Side-chain variants of a minibinder against a Nostocales caspase-domain protein

The starting design was an 86-residue minibinder modelled with its first strand paired along a strand of the target, a peptidase C14 caspase domain-containing protein from Nostocales. Nothing was assayed, and all structures and effects on binding were predicted by a model.

Target sequence, possibly one domain of the protein: MAKNWAIAIGINQYNNLQSLNYAKFDAEAMRDWFQNEAQFDQVFLFTEDSEAIPARPPIPTQPTFGNLWRFLRVNFEEKLLEPVDNLWFFFAGHGQRAAGKDYLMLSDSDPGDLEHTAIPANIIPIFKINVSRHFDLF

Starting binder sequence: MKYKVKIALYNDMLDEDTGETFTVALIQELSKKNDKEKIGAVSVEFLEDADLEEVKEELEKEVDEEIGPEDELVEPIYEILKKRYQ

Predicted complex (target, then binder):
Amino acid sequence: MAKNWAIAIGINQYNNLQSLNYAKFDAEAMRDWFQNEAQFDQVFLFTEDSEAIPARPPIPTQPTFGNLWRFLRVNFEEKLLEPVDNLWFFFAGHGQRAAGKDYLMLSDSDPGDLEHTAIPANIIPIFKINVSRHFDLF
Amino acid sequence: MKYKVKIALYNDMLDEDTGETFTVALIQELSKKNDKEKIGAVSVEFLEDADLEEVKEELEKEVDEEIGPEDELVEPIYEILKKRYQ
């Protein structure tokens, strides 16, 4: 049976960018929609004060590049996502457009080094690492 | 292997080339059709004073054209935007 997985990310506090006021609440609202209205099988929330995911050791959920990268690697490289499953990804926070490319800024992203510290708005490369076949890219 | 990924992205964007700031509502769907994987992506850019009903209609139109009929994320994204900009 296909499962629906969701990741909701909402970032108000940034190390290198101006704070936002509502991104955390937007992600929490979207998390609630995934859980209560859409009744998804697994819903994960990444905000500055979200609870760690139970594991050994617990998986931190502060929305840094390292935490999100590790979360995706552990959960998808270890085949938690079946081939027919759906993964839904919500992000609220700063974005940055440079040289025609859009980037999603994580809490510790460096505006001067987007390629190593931010997620391309096309996050397919992240999911391609976690699955055997990759999508055609733009 | 087949799976379907839907991405709902909601950003406060800075365009470094123009210095403009704006919001992006982005929906991506990753799906495998036929024997080739496909990516559908739609974005709508708008300013703080935009008519949100027009933004929603544009997003729905682009989703129908690029991703396919019915995307359940348009309505909840619109509701979030309404709370933020009303």
């Amino acid at each position: 049976m296909a499962k629906n997985w969701a990741i909701a990310i909402g970032i108000n506090q940034y190390n290198n960018l101006q704070s936002l006021n509502y991104a955390k609440f937007d992600a929490e609202a979207m998390r609630d929609w995934f859980q209560n209205e859409a009744q998804f099988d697994q819903v994960f929330l990444f905000t500055e004060d979200s609870e760690a995911i139970p594991a050994r050791p617990p998986i931190p959920t502060q929305p840094t590049f390292g935490n999100l990268w590790r979360f995706l690697r552990v959960n998808f490289e270890e085949k938690l996502l079946e081939p027919v499953d759906n993964l839904w990804f919500f992000f609220a926070g700063h974005g940055q457009r440079a040289a025609g490319k859009d980037y999603l800024m994580l809490s510790d992203s460096d505006p001067g080094d987007l390629e190593h510290t931010a997620i391309p708005a096309n996050i397919i490369p992240i999911f391609k690492i976690n699955v055997s076949r990759h999508f055609d890219l733009f | 292997m087949k799976y379907k990924v839907k991405i709902a992205l909601y950003n406060d964007m800075l365009d470094e080339d123009t210095g403009e700031t704006f919001t992006v509502a982005l929906i991506q769907e990753l799906s495998k059709k036929n024997d080739k994987e496909k990516i559908g992506a739609v974005s709508v850019e708008f300013l703080e004073d935009a008519d949100l009903e027009e933004v929603k209609e544009e997003l729905e139109k682009e989703v129908d054209e690029e991703i396919g009929p019915e995307d359940e994320l348009v309505e909840p994204i619109y509701e979030i935007l309404k709370k933020r900009y009303q």

Backbone hydrogen bonds joined binder residues between K4 and E16 to the target stretch from L87 to R97. Binder V5 and I7 lay against a hydrophobic patch formed by target F89, I123 and F127, while the binder's second helix covered target M30, W33, W88 and F90. Salt bridges linked binder E45 to target R97 and binder R84 to target D26.

Applied to the starting design, K2S was predicted to be detrimental to binding. Binder K2, early in the first strand, had only grazed target P83, and the serine variant could not be placed reliably. So marginal a contact did not explain the loss. The starting design remained the current lead.

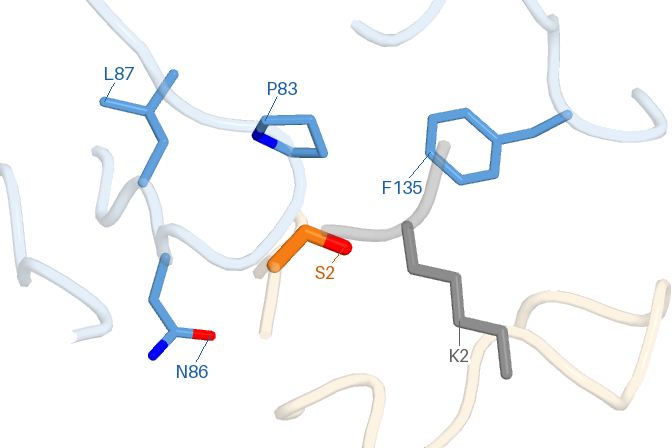
K2S laid onto the earlier pose, with the old side chain in gray, the new one in orange and target P83, N86, L87 and F135 in blue. These views use one predicted model apiece and draw its polar contacts as dashes; some don't hold up in repeat predictions, and the text doesn't count them.

With D35G, the binder's computed affinity rose sharply, and this variant became the current lead. Neither residue at this loop position made lasting contact with the target, but binder I7 gained packing against target I124, and binder L30 against target K128. Glycine allows backbone angles that other residues disfavor, and may have let the nearby strands settle closer to the target.

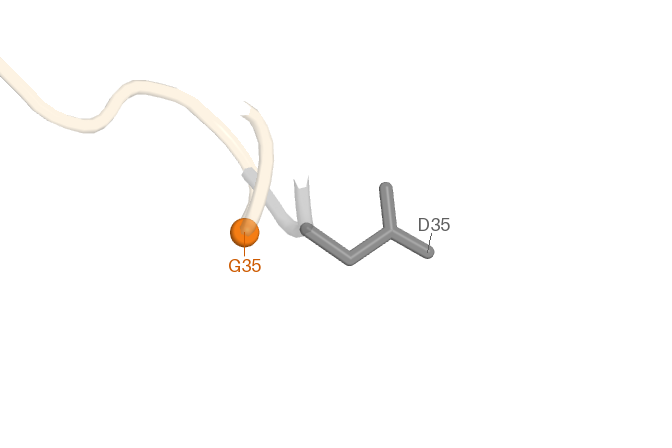
D35G in a binder loop, with no target residue near enough to be drawn.

By the model's reckoning, the E45F variant was a far weaker binder than the current lead. The change removed the third-strand carboxylate that had paired with target R97, and no dependable bound arrangement emerged. Although an aromatic ring can stack on arginine, it apparently could not replace the charge pairing here.

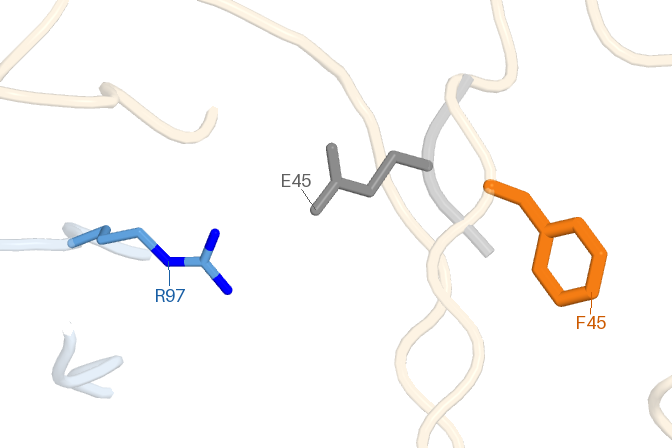
E45F beside target R97.

Following E29D, the binder was predicted to bind much more weakly. Binder E29, in the second strand, had only brushed target I124, and the variant's position on the target was uncertain. The contacts offered little explanation, though aspartate is less suited to strands than glutamate and may have unsettled the binder's sheet.

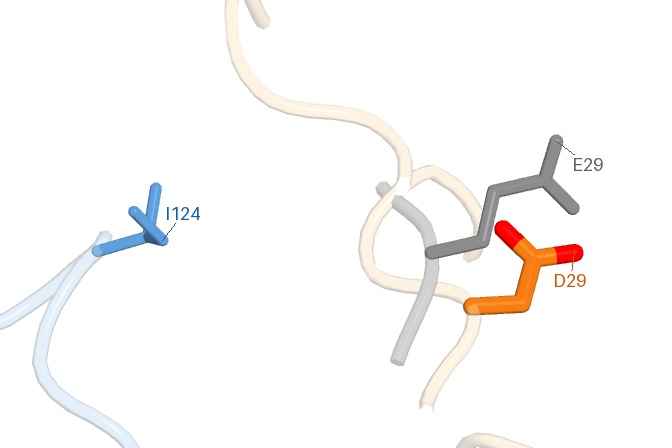
E29D near target I124.

The change K6Y was predicted to be roughly neutral for binding and was not kept. Binder K6 had rested on target W88, with backbone hydrogen bonds to L87 and F89. In a shifted pose, the tyrosine instead lay among target F89, L104, A121, I123 and I124 and hydrogen-bonded to the A121 backbone. Binder V5 and I7 took over the packing on W88, and V5 the backbone bond to F89. However, I7 left target F89 and I124, and binder K4 lost its backbone bond to L87. The gains and losses of this rearranged strand seemed to cancel.

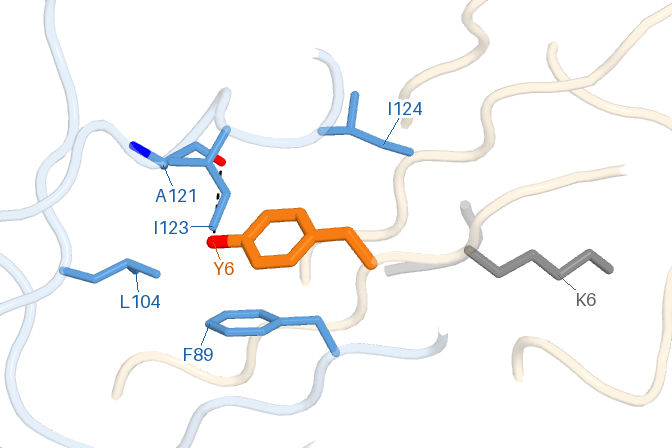
K6Y with the old binder laid onto the new pose, showing target F89, L104, A121, I123 and I124.

When the binder carried K6E, its modelled affinity fell steeply. The glutamate kept the packing on target W88 and the backbone bond to F89, but not that to L87. The pose shifted, bringing binder K4 onto W88 and binder I39 onto target P125. Unlike tyrosine, glutamate may have disturbed the strand pairing without burying enough hydrophobic surface in return.

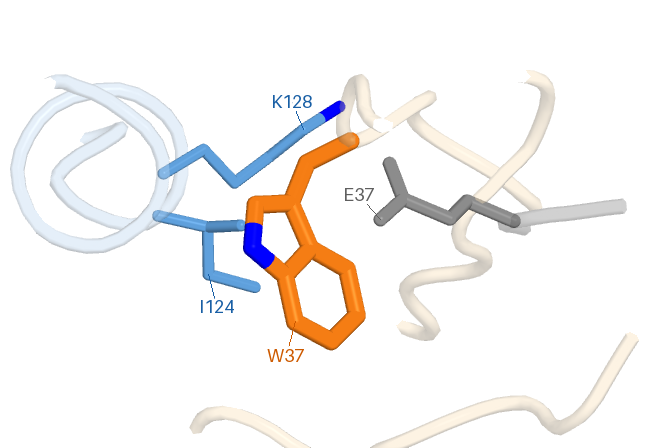
E37W laid onto the earlier pose, with target I124 and K128.

The E37W variant, which came between K6Y and K6E in the series, was reckoned by the model a far weaker binder than the current lead. Binder E37, in the third strand, had formed a salt bridge with target K128, and with tryptophan the binder found no well-defined position. Loss of that charge pair, perhaps with the added bulk, was the likely cause. Neither E37W nor K6E was kept.

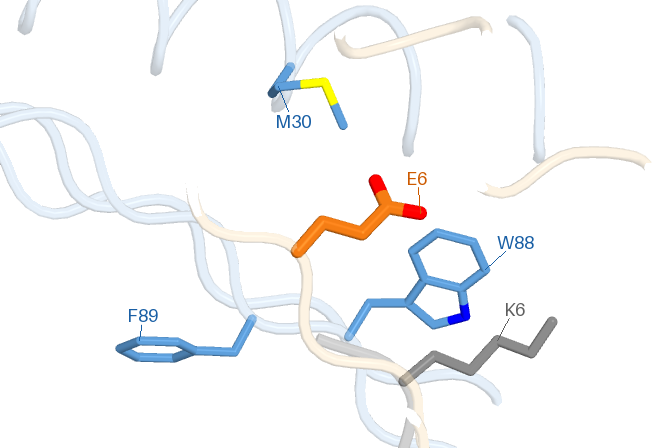
K6E with the old binder laid onto the new pose, showing target M30, W88 and F89.

After Q28K, the binder was expected to hold the target much more weakly. Binder Q28, in the second strand, had leaned on target I124, whereas the lysine variant gave no trustworthy complex. A neutral amide probably suited the rim of this hydrophobic patch better than a positive charge.

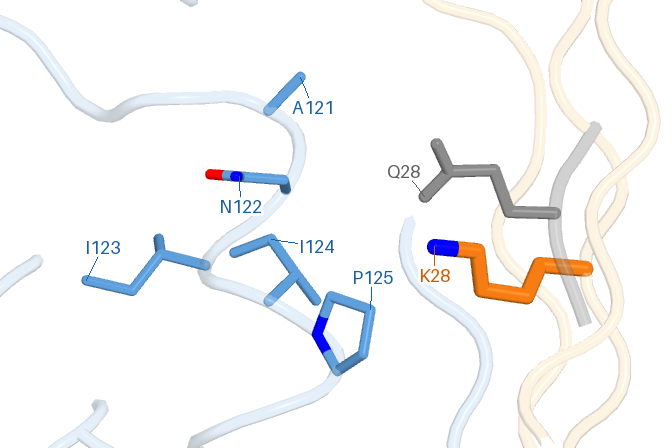
Q28K beside the target stretch from A121 to P125.

Applied to the current lead, L30I was predicted to impair binding. The second-strand leucine had reached target I124 and K128, but isoleucine held no consistent contact, and new packing of binder R84 on target D26 did not compensate. The two side chains are isomers, so shape probably mattered more than hydrophobicity, with isoleucine branching too near the backbone to fill the same space.

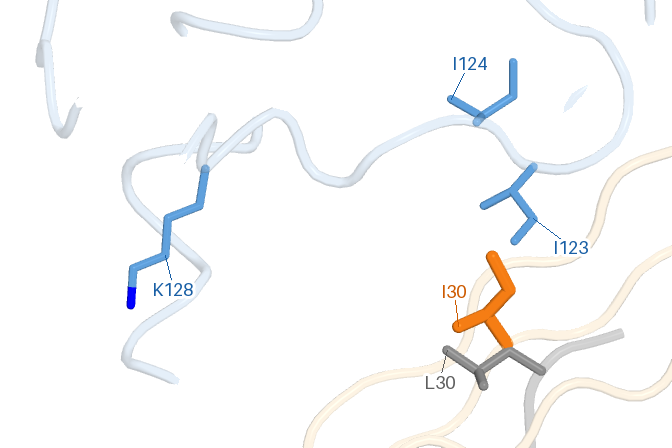
L30I with target I123, I124 and K128.

With Y10L, predicted affinity rose markedly, and the change joined D35G in the current lead. The first-strand tyrosine had touched target Y22, F90 and A92. Leucine retained only the packing on F90, but kept the backbone hydrogen bond to target F91 and added another to G93. The smaller side chain may have let the paired strands close up.

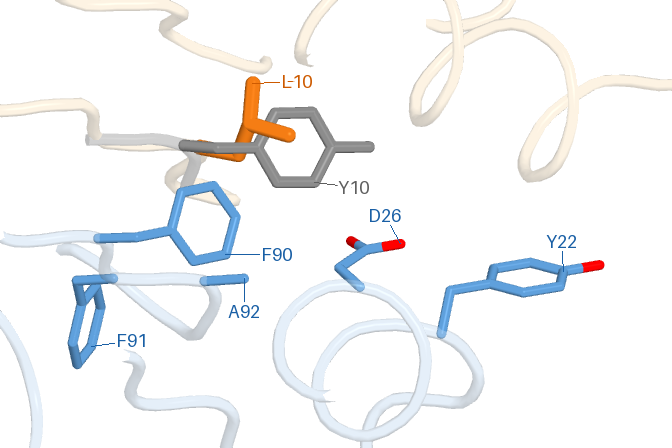
Y10L among target Y22, D26, F90, F91 and A92.

The model rated the L26E variant a stronger binder than the current lead, and it was carried forward. Binder L26, in the second strand, had made no persistent target contact, and the glutamate sat near the like charge of target D102, which would not itself explain a gain. Elsewhere, binder L10 picked up target A92 and binder Q28 formed a hydrogen bond to the target A121 backbone, suggesting an indirect benefit.

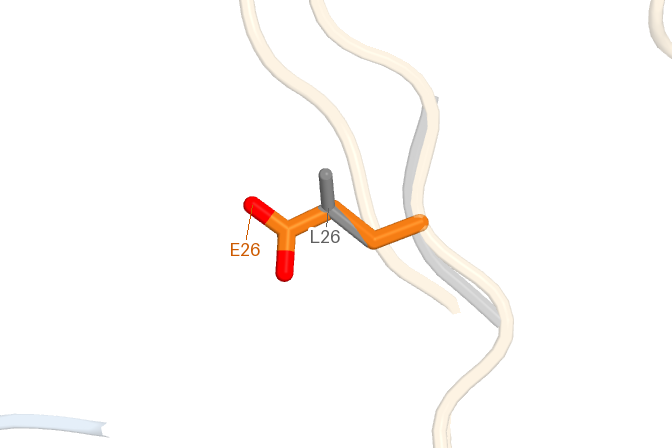
L26E in the binder's second strand, with no target residue close enough to be shown.

Following I7M, the binder was computed to bind about as strongly as before, and isoleucine was retained. Binder I7 had contacted target F89, I123, I124 and F127, whereas methionine met only F89 and I123. A new hydrogen bond from binder Q28 to the target I123 backbone may have offset the reduced packing.

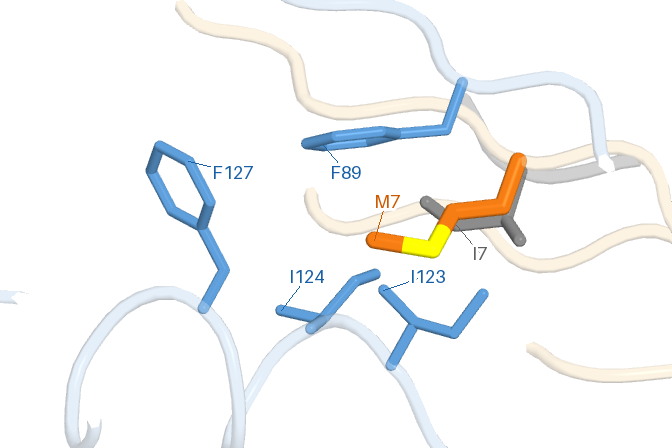
I7M against target F89, I123, I124 and F127.

The change L10F was predicted to be detrimental to binding. Phenylalanine preserved the packing on target F90 and A92 and the backbone bonds to F91 and G93, and also reached D26, so lost contacts were not the explanation. Together with the tyrosine result, this suggested that an aromatic ring fitted the site less comfortably than leucine.

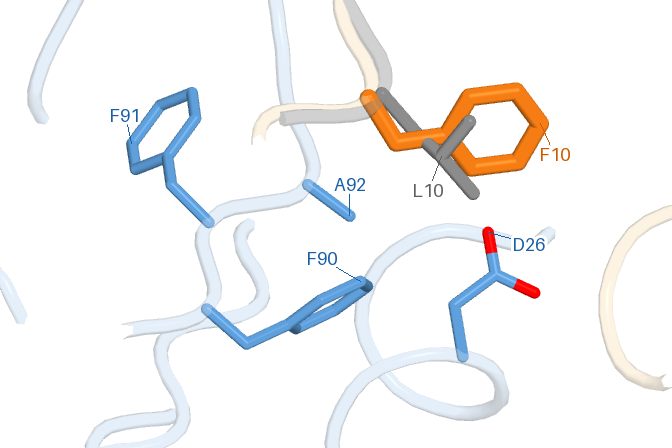
L10F with target D26, F90, F91 and A92.

When the binder carried D15W, its expected affinity dropped sharply. Binder D15, at the end of the first strand, had lain against target R97, and the tryptophan variant could not be positioned with any certainty. A small acidic residue probably suited the surroundings of this arginine, which binder M13, F22 and E45 also contacted.

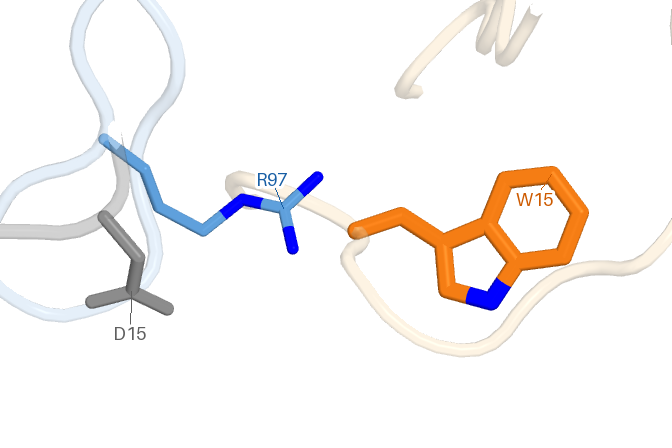
D15W laid onto the earlier pose, beside target R97.

By the model's estimate, the D12F variant was a much weaker binder than the current lead. Binder D12 had touched target L20 while its backbone bonded to G93 and G95. No reliable complex was obtained with phenylalanine, whose ring may have been too large for this closely paired stretch.

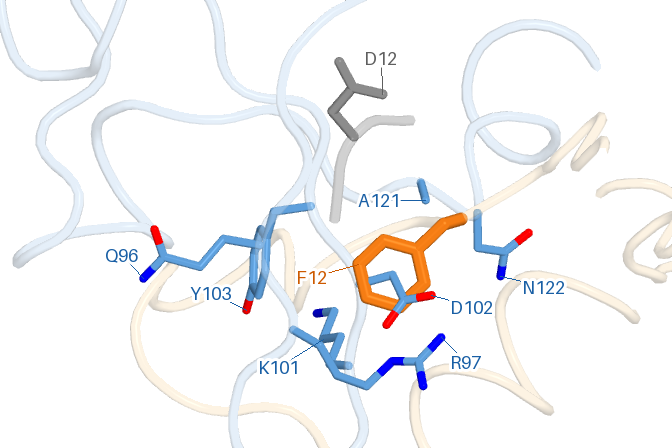
D12F laid onto the earlier pose, with target Q96, R97, K101, D102, Y103, A121 and N122.

After D12S, the binder was predicted to bind about as well as before, and the current lead was unchanged. Serine reproduced the contact with target L20 and the backbone bonds to G93 and G95. Position 12 therefore appeared to need a small or polar side chain more than a negative charge.

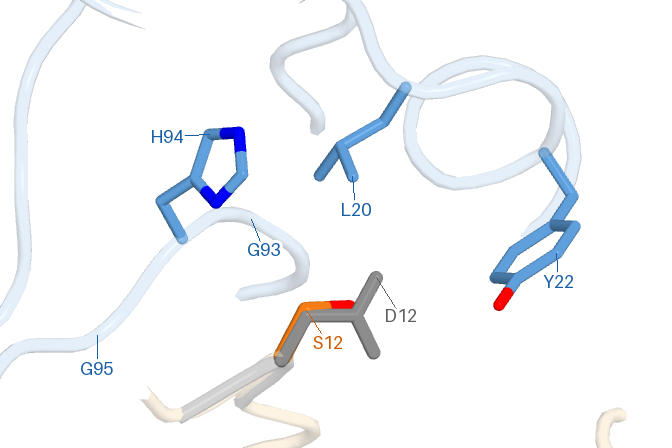
D12S with target L20, Y22, G93, H94 and G95.

The best design of the series was D35G/Y10L/L26E, which had a confidently modelled interface and was predicted to bind far better than the starting design.

Final binder sequence: MKYKVKIALLNDMLDEDTGETFTVAEIQELSKKNGKEKIGAVSVEFLEDADLEEVKEELEKEVDEEIGPEDELVEPIYEILKKRYQ

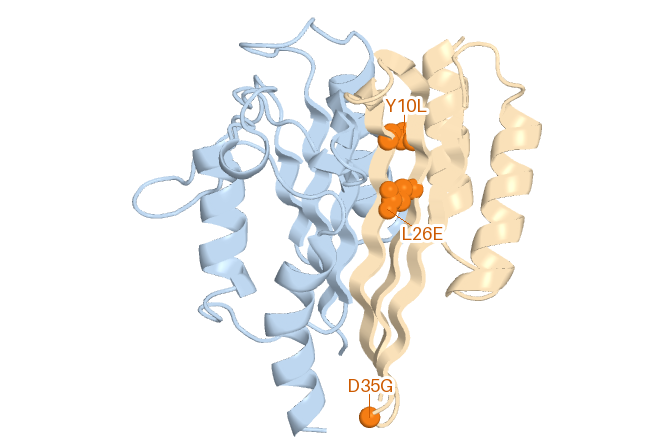
The final complex, with the target in pale blue, the binder in pale orange and the side chains that differ from the start as orange spheres.

Overall, the predictions favored a binder whose first strand, from K4 to the adjoining E16, paired backbone to backbone with target D85 through R97. Along it, they favored isoleucine or methionine at position 7 against target F89 and I123, leucine over an aromatic ring at 10, and a small polar residue at 12. Beside it, they favored binder Q28 and L30 on target I124, and glutamates at 37 and 45 opposite target K128 and R97. The second helix, which was not varied, covered target M30, W33, W88 and F90. Glycine at binder position 35 and glutamate at 26 seemed to help indirectly. The changes to avoid were large aromatics at binder positions 12, 15, 37 and 45, glutamate at 6, lysine at 28 and isoleucine at 30, as well as serine at 2 and aspartate at 29, where the original residues scarcely met the target.